# Fitting a nanobody to an acyl carrier protein

How does a binder hold on to a surface that is oily in the middle and polar at the edge? Nonpolar side chains need partners of matching shape, while polar groups need compensation for the water they give up. That was the problem posed by a largely helical site on an acyl carrier protein from Cytobacillus, and the binder was a nanobody of 121 residues.

Target sequence: MDKKCISKKIDAVIKKELNLNDDFVLNHENNFVETLGLDSLMLVNLLVAFENDPLLQLNIAGLTYEDLENINTLTDYVLNQSKRS

Starting nanobody: QVQLQESGGGLVQPGGSLRLSCAASGRTSNTLLSSWFRQAPGKEREFVATAFTRSGLKFYADSVQGRFTVSRDNAKNTVYLQMNSLKPEDTAVYYCAILMRLSGGRRRYYWGQGTQVTVSS

Predicted starting complex, target first:
Amino acid sequence: MDKKCISKKIDAVIKKELNLNDDFVLNHENNFVETLGLDSLMLVNLLVAFENDPLLQLNIAGLTYEDLENINTLTDYVLNQSKRS
Amino acid sequence: QVQLQESGGGLVQPGGSLRLSCAASGRTSNTLLSSWFRQAPGKEREFVATAFTRSGLKFYADSVQGRFTVSRDNAKNTVYLQMNSLKPEDTAVYYCAILMRLSGGRRRYYWGQGTQVTVSS
């Protein structure tokens, strides 16, 4: 599974959880928490959604605040998460 | 069967502090996160804080950021909420919740019975 596939899925899960249209544009280098104005509960719910997603299966155990900086950093975490758990 | 028992609530003056505890019993090895919620009379239950079990990640509602600290003692299966600089607006029943991974990949919340916190002169 490649980096582009993972980043596209992260983008899609964010849009689904926030009821945004598929054509809404997210710059994957921007801090998505700030760009979307997420409060803490929204972010917790999003992390649970990433953990639930069959493709992503986000491993929360190794996750840090720095990994949540933007979609690209989160994508890199998902690609390597089996090594960091 | 998982059971949650909150304790540490009570009456405190504005500016005071309380520490809530939530002890979990039963099989809890697959706990993903522990959360605190609160509900004041006539209002909807609102999020207070979350701590993820296997990481250092913690999240707080804006209204308590900087005043409340969530922490976990894994050896005791207990999560804490340290509440400092308490305000009358913090008056509520505080509920502990945990999210557990079940077999088959399903997830389930378990809730405590709640503990009353009253902040009043």

Nothing here was measured: all structures and binding effects came from computation. Residues are numbered sequentially along each chain, without an antibody numbering scheme.

In the starting model, the binder's CDR2 loop lay across target L43, V44, L47, I60, A61 and L63 to Y65. Its framework met target S40 and L41, and CDR3 reached target V48, E51 and N52. A script chose the mutations, and each variant was built from and compared with the best design up to that point, which we call the reference.

## CDR2 and the nonpolar patch

The first variant, carrying F52L, S55R and F59V, was expected to bind far less tightly than the reference. Binder F52 had rested on target V44, L47 and I60, and F59 on L43, V44, L47 and Y65, while the small S55 sat against I60 and A61. The variant had no reliable pose. Shrinking both rings may have left gaps, and arginine may have crowded the serine's place, but the three effects could not be separated.

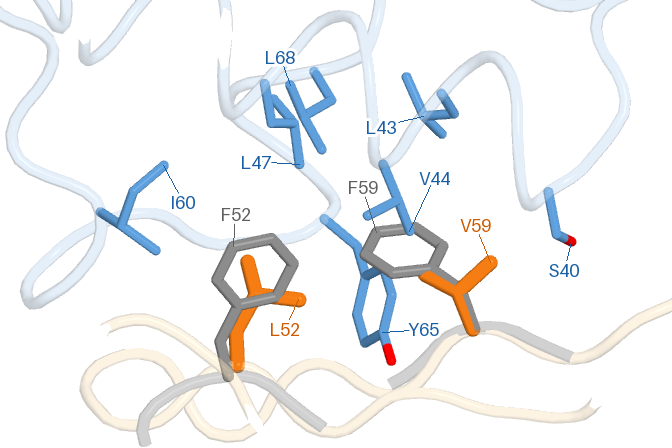
Binder F52L and F59V, laid onto the earlier pose near target L43, V44, L47, I60 and Y65, with old side chains gray, new ones orange and target residues blue. Each close-up shows one of several predicted models, with close polar atoms joined by dashes; only those that persist from model to model count as bonds in the text.

Introduced into this binder, K58T was a predicted improvement for binding. The lysine had made a backbone hydrogen bond to target Y65. Threonine kept that bond and added another to the same residue, suggesting that a short side chain with a hydroxyl close to the backbone secured this edge of CDR2. K58T was carried forward into the new reference.

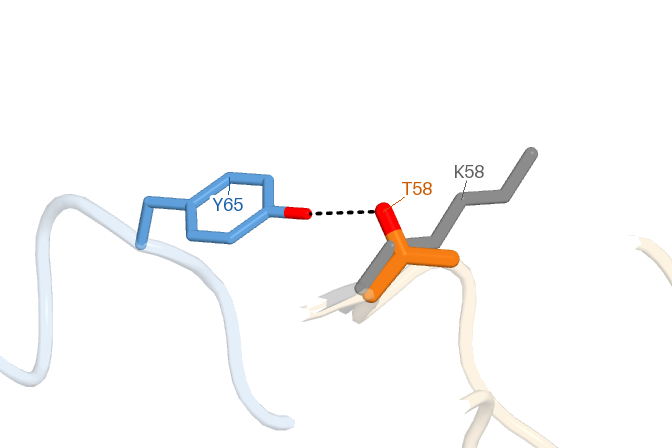
Binder K58T beside target Y65.

## Across the three loops

Following T58S, L99S and G105D, predicted affinity fell far below that of the reference. Binder T58 had hydrogen-bonded to target Y65, L99 had lain against V48, and G105 had only grazed N52. No dependable complex emerged. Serine retained a hydroxyl at 58, but it offered little nonpolar surface at 99, and aspartate added charge where glycine had allowed flexibility. Any of the three might have contributed.

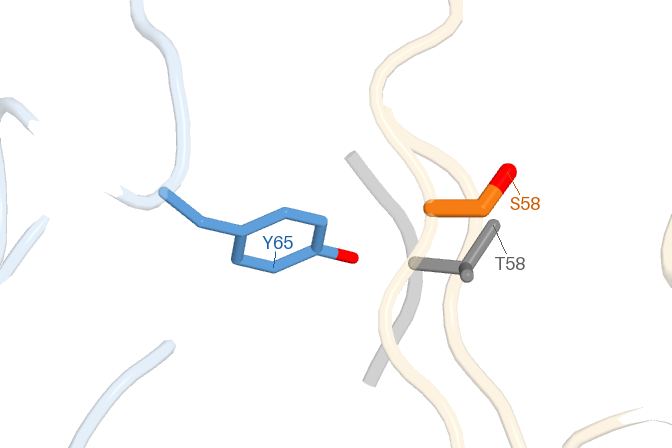
Binder T58S beside target Y65.

With L32N, L57I and Y109W, modelled binding weakened sharply. Binder L32 had covered target V48, L57 had nestled against L63, T64 and Y65, and Y109 had no consistent partner. The variant's position on the target was uncertain. A polar amide beside valine was one plausible cost, and isoleucine's branching close to the backbone was another, though neither was tested alone.

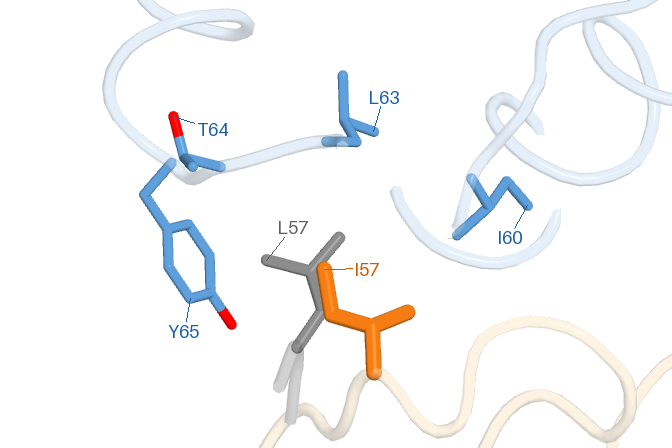
Binder L57I among target I60, L63, T64 and Y65.

R107E was worth a look, because it greatly impaired predicted binding. In the reference, binder R107 formed a salt bridge with target E51 and leaned on N52. Glutamate reversed that charge, and the model no longer settled on a pose. Losing the salt bridge was a natural explanation, although it applied only to this particular set of neighbouring residues.

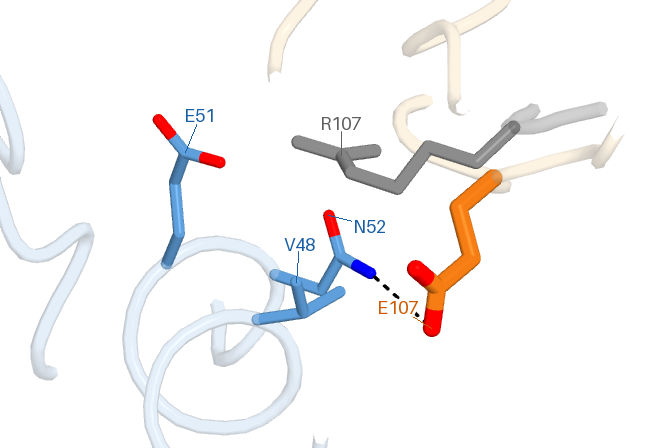
Binder R107E near target V48, E51 and N52.

As long as L57A, F59M and Y109F were included, the binder was expected to underperform the reference by a wide margin. Alanine removed most of the side chain that had met target L63, T64 and Y65. Methionine replaced the flat ring over target L43, V44, L47 and Y65 with a flexible chain, while binder position 109 had no stable contact to lose. With no trustworthy pose, thinner CDR2 packing remained a reasonable guess.

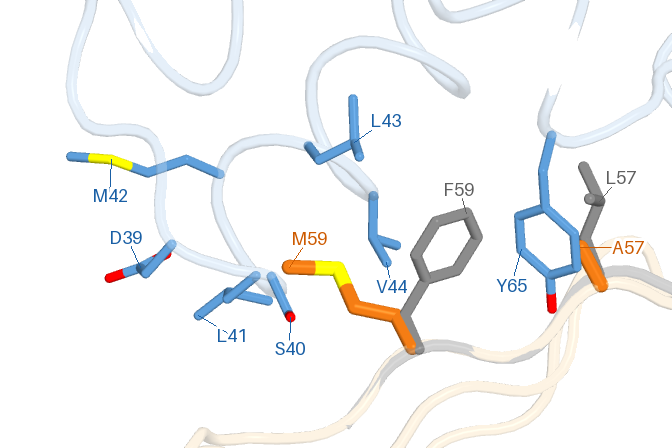
Binder F59M and L57A, laid onto the earlier pose, with target S40, L41, L43, V44 and Y65 among the residues drawn.

## The helix bearing V48 and E51

The L33M variant was predicted to bind much less tightly than the reference. Binder L33 had made only glancing contact with target V44 and V48, yet with methionine the complex could not be placed reliably. Such light contacts did not explain so large an effect.

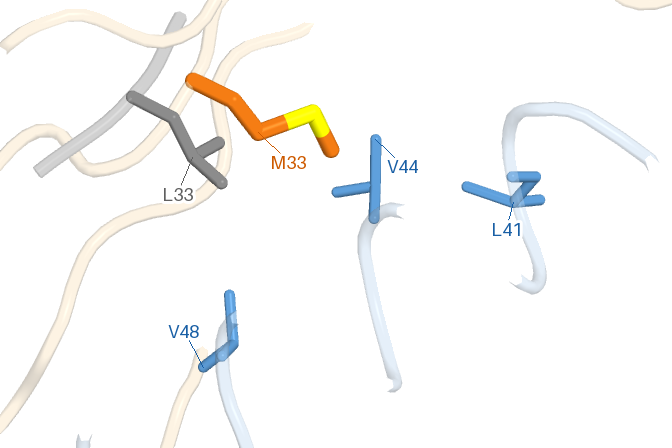
Binder L33M near target L41, V44 and V48.

Introduced into the reference, L32Y was a major setback for computed binding. Leucine had rested on target V48. Tyrosine kept that contact, reached E51 and I60, and hydrogen-bonded to E51. Elsewhere, however, binder L99 lost its contact with target V48, and binder R107 its contact with N52. The larger ring may have made room for itself at the expense of CDR3, so a richer set of local contacts did not mean a better interface.

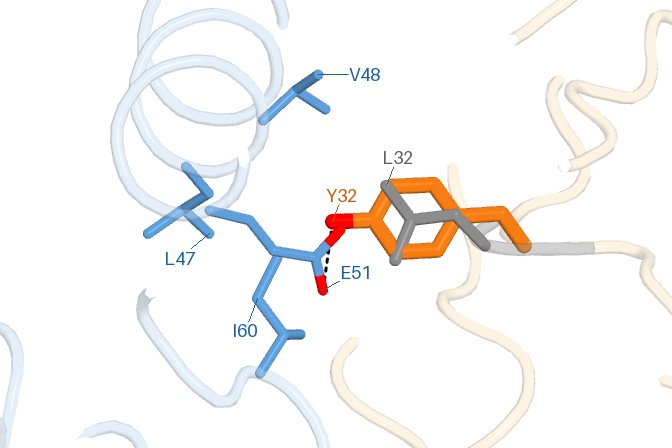
Binder L32Y among target L47, V48, E51 and I60.

Predicted affinity following L99R decreased steeply. Binder L99 had sat against target V48, whereas arginine only brushed V48 and N52. In this setting, the binder appeared to give up useful nonpolar packing without finding a hydrogen-bond partner for the new charged group.

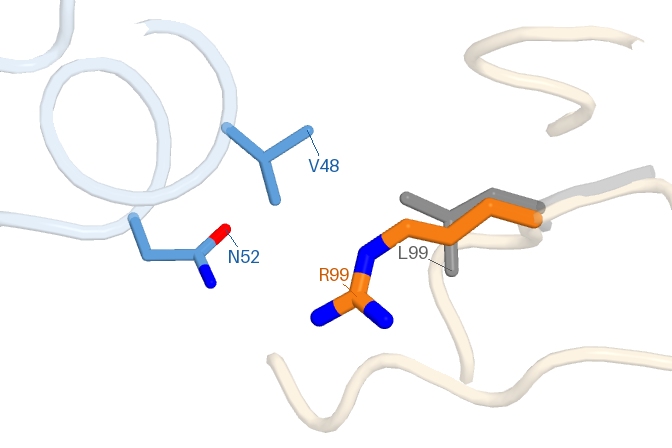
Binder L99R near target V48 and N52.

With R101V, computed binding became much weaker. Binder R101 had formed a salt bridge with target E51, and valine had neither the charge nor the reach to replace it. The variant yielded no convincing pose, consistent with that charge pair helping to anchor CDR3.

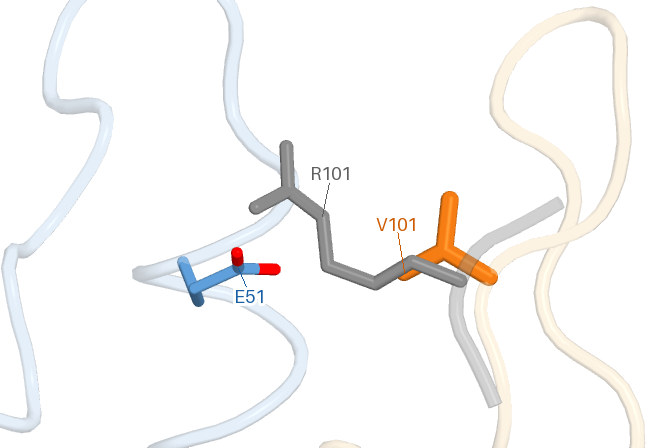
Binder R101V, laid onto the earlier pose, beside target E51.

## CDR2 from I60 to Y65

S55E deserved a look, because it severely impaired modelled binding. Binder S55 had fitted against target I60 and A61, and the glutamate variant had no well-defined pose. Neither target side chain could compensate a carboxylate, so the added charge, the added bulk or both were probably unwelcome.

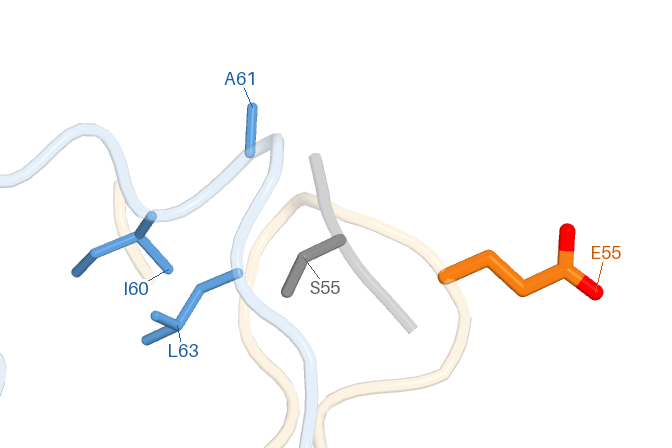
Binder S55E, laid onto the earlier pose, near target I60, A61 and L63.

With F52M, L57H and F59L included, the binder was predicted to fall well short of the reference. The two phenylalanines had shared the patch around target V44 and L47, with binder L57 alongside on L63 to Y65. Again the model could not place the binder with confidence. Methionine and leucine were still nonpolar, which hinted that ring shape mattered, but the more polar histidine could equally have been responsible.

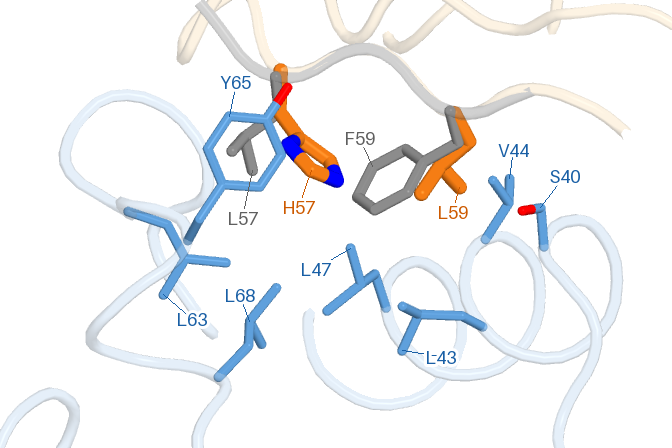
Binder F59L and L57H, laid onto the earlier pose, near target L43, V44, L47, L63 and Y65.

## CDR1 and CDR3 around N52

The variant combining L32I, L33H and R107E was expected to bind more tightly than the reference. Binder I32 kept the contact with target V48, and H33 settled onto V44, which leucine had only skimmed. E107 gave up the salt bridge to target E51 but hydrogen-bonded to N52. Unchanged binder residues gained too: F52 reached target V48, L57 reached I60, and R101 added a hydrogen bond to N52.

R107E alone had been strongly unfavorable in the predictions, so its effect evidently depended on its company. The CDR1 changes may have reseated the loops so that glutamate found a partner, but no single mutation could take the credit. All three were carried forward, with K58T, as the new reference.

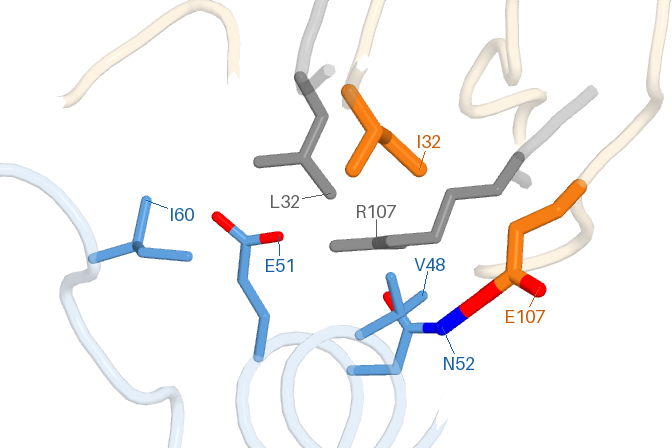
Binder R107E and L32I near target V48, E51, N52 and I60.

Introduced together, L99R, E107S and R108Y were roughly neutral for predicted binding. This time binder R99 maintained the packing on target V48 and hydrogen-bonded to N45. S107 lost the bond to target N52, while the backbone of binder G105 gained one, and position 108 had no lasting contact before or after. Gains and losses may have balanced, and arginine at 99 seemed tolerable where it could both pack and find a polar partner. The reference stayed unchanged.

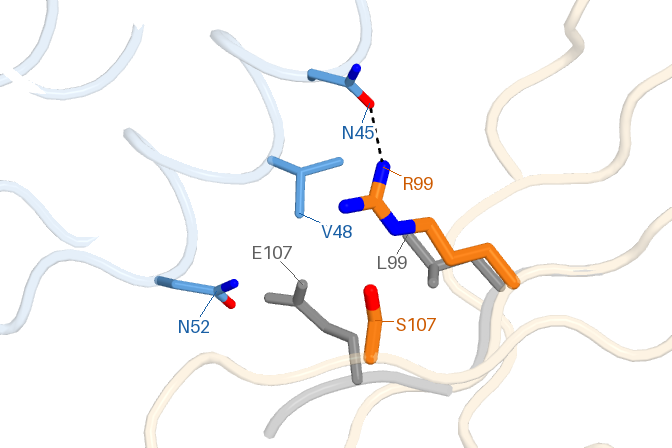
Binder L99R and E107S near target N45, V48 and N52.

## The margins at A61 and E51

Following S55D, computed affinity decreased greatly relative to the reference. Aspartate replaced the serine that had lain against target I60 and A61, and no reliable pose remained. Since the shorter acid fared poorly just as glutamate had, negative charge beside these nonpolar residues was a likely cause, though both acids were also larger than serine.

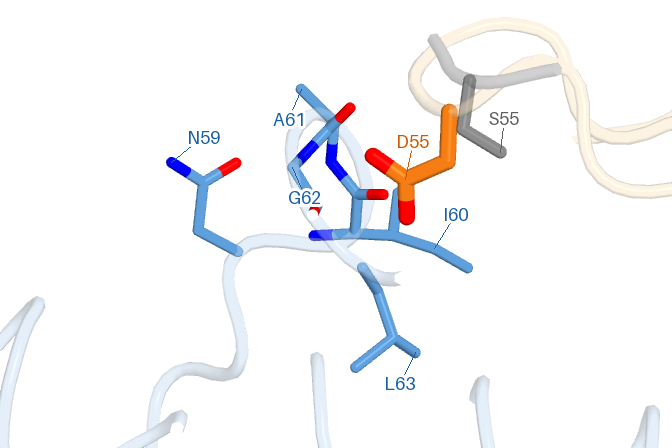
Binder S55D, laid onto the earlier pose, near target N59, I60, A61, G62 and L63.

With R101M, predicted binding weakened substantially. Binder R101 had supplied the salt bridge to target E51 and a hydrogen bond to N52, whereas methionine merely grazed N52. Binder R54 picked up a contact with target A61, but L57 lost its contact with I60. Taken with R101V, this suggested that a nonpolar side chain, short or long, could not replace arginine's charged end.

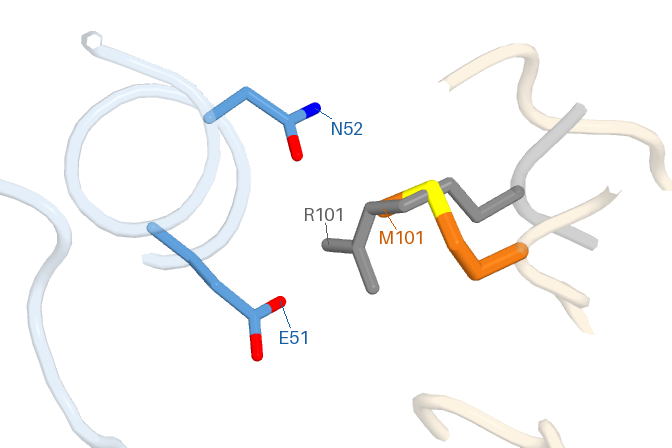
Binder R101M near target E51 and N52.

## The whole interface

The best design overall carried L32I, L33H, K58T and R107E. It was predicted to bind far better than the starting nanobody, and its interface was modelled with confidence.

Final nanobody: QVQLQESGGGLVQPGGSLRLSCAASGRTSNTIHSSWFRQAPGKEREFVATAFTRSGLTFYADSVQGRFTVSRDNAKNTVYLQMNSLKPEDTAVYYCAILMRLSGGRERYYWGQGTQVTVSS

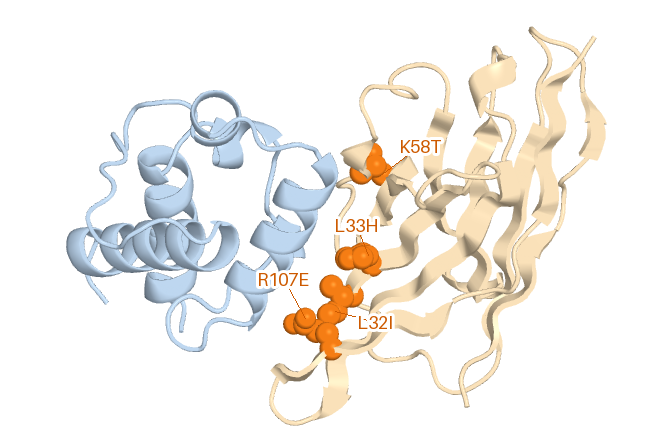
The final complex, with the target pale blue, the binder pale orange and the side chains that differ from the start shown as orange spheres.

So what did this target want? The predictions favored broad nonpolar coverage, with binder F52 and F59 over the patch around target V44 and L47, and L57 along I60 and L63 to Y65. Replacements there fared poorly, although they were only tried in combinations. Binder I32 and L99 covered target V48, H33 and T50 met V44, and framework F37 and F47 met L41.

At the edges, the predictions favored well-placed polar groups: threonine at binder 58 for target Y65, the backbone of binder Y60 for target S40, and arginine at binder 101 for target E51 and N52. Glutamate at 107 was favored only alongside I32 and H33.

They argued against acids in place of the small serine at binder 55, nonpolar residues at 101, tyrosine at 32, methionine at 33, and arginine at 99 where it could neither pack nor hydrogen-bond. Above all, they favored choosing CDR1 and CDR3 residues together, since both loops shared the same target helix.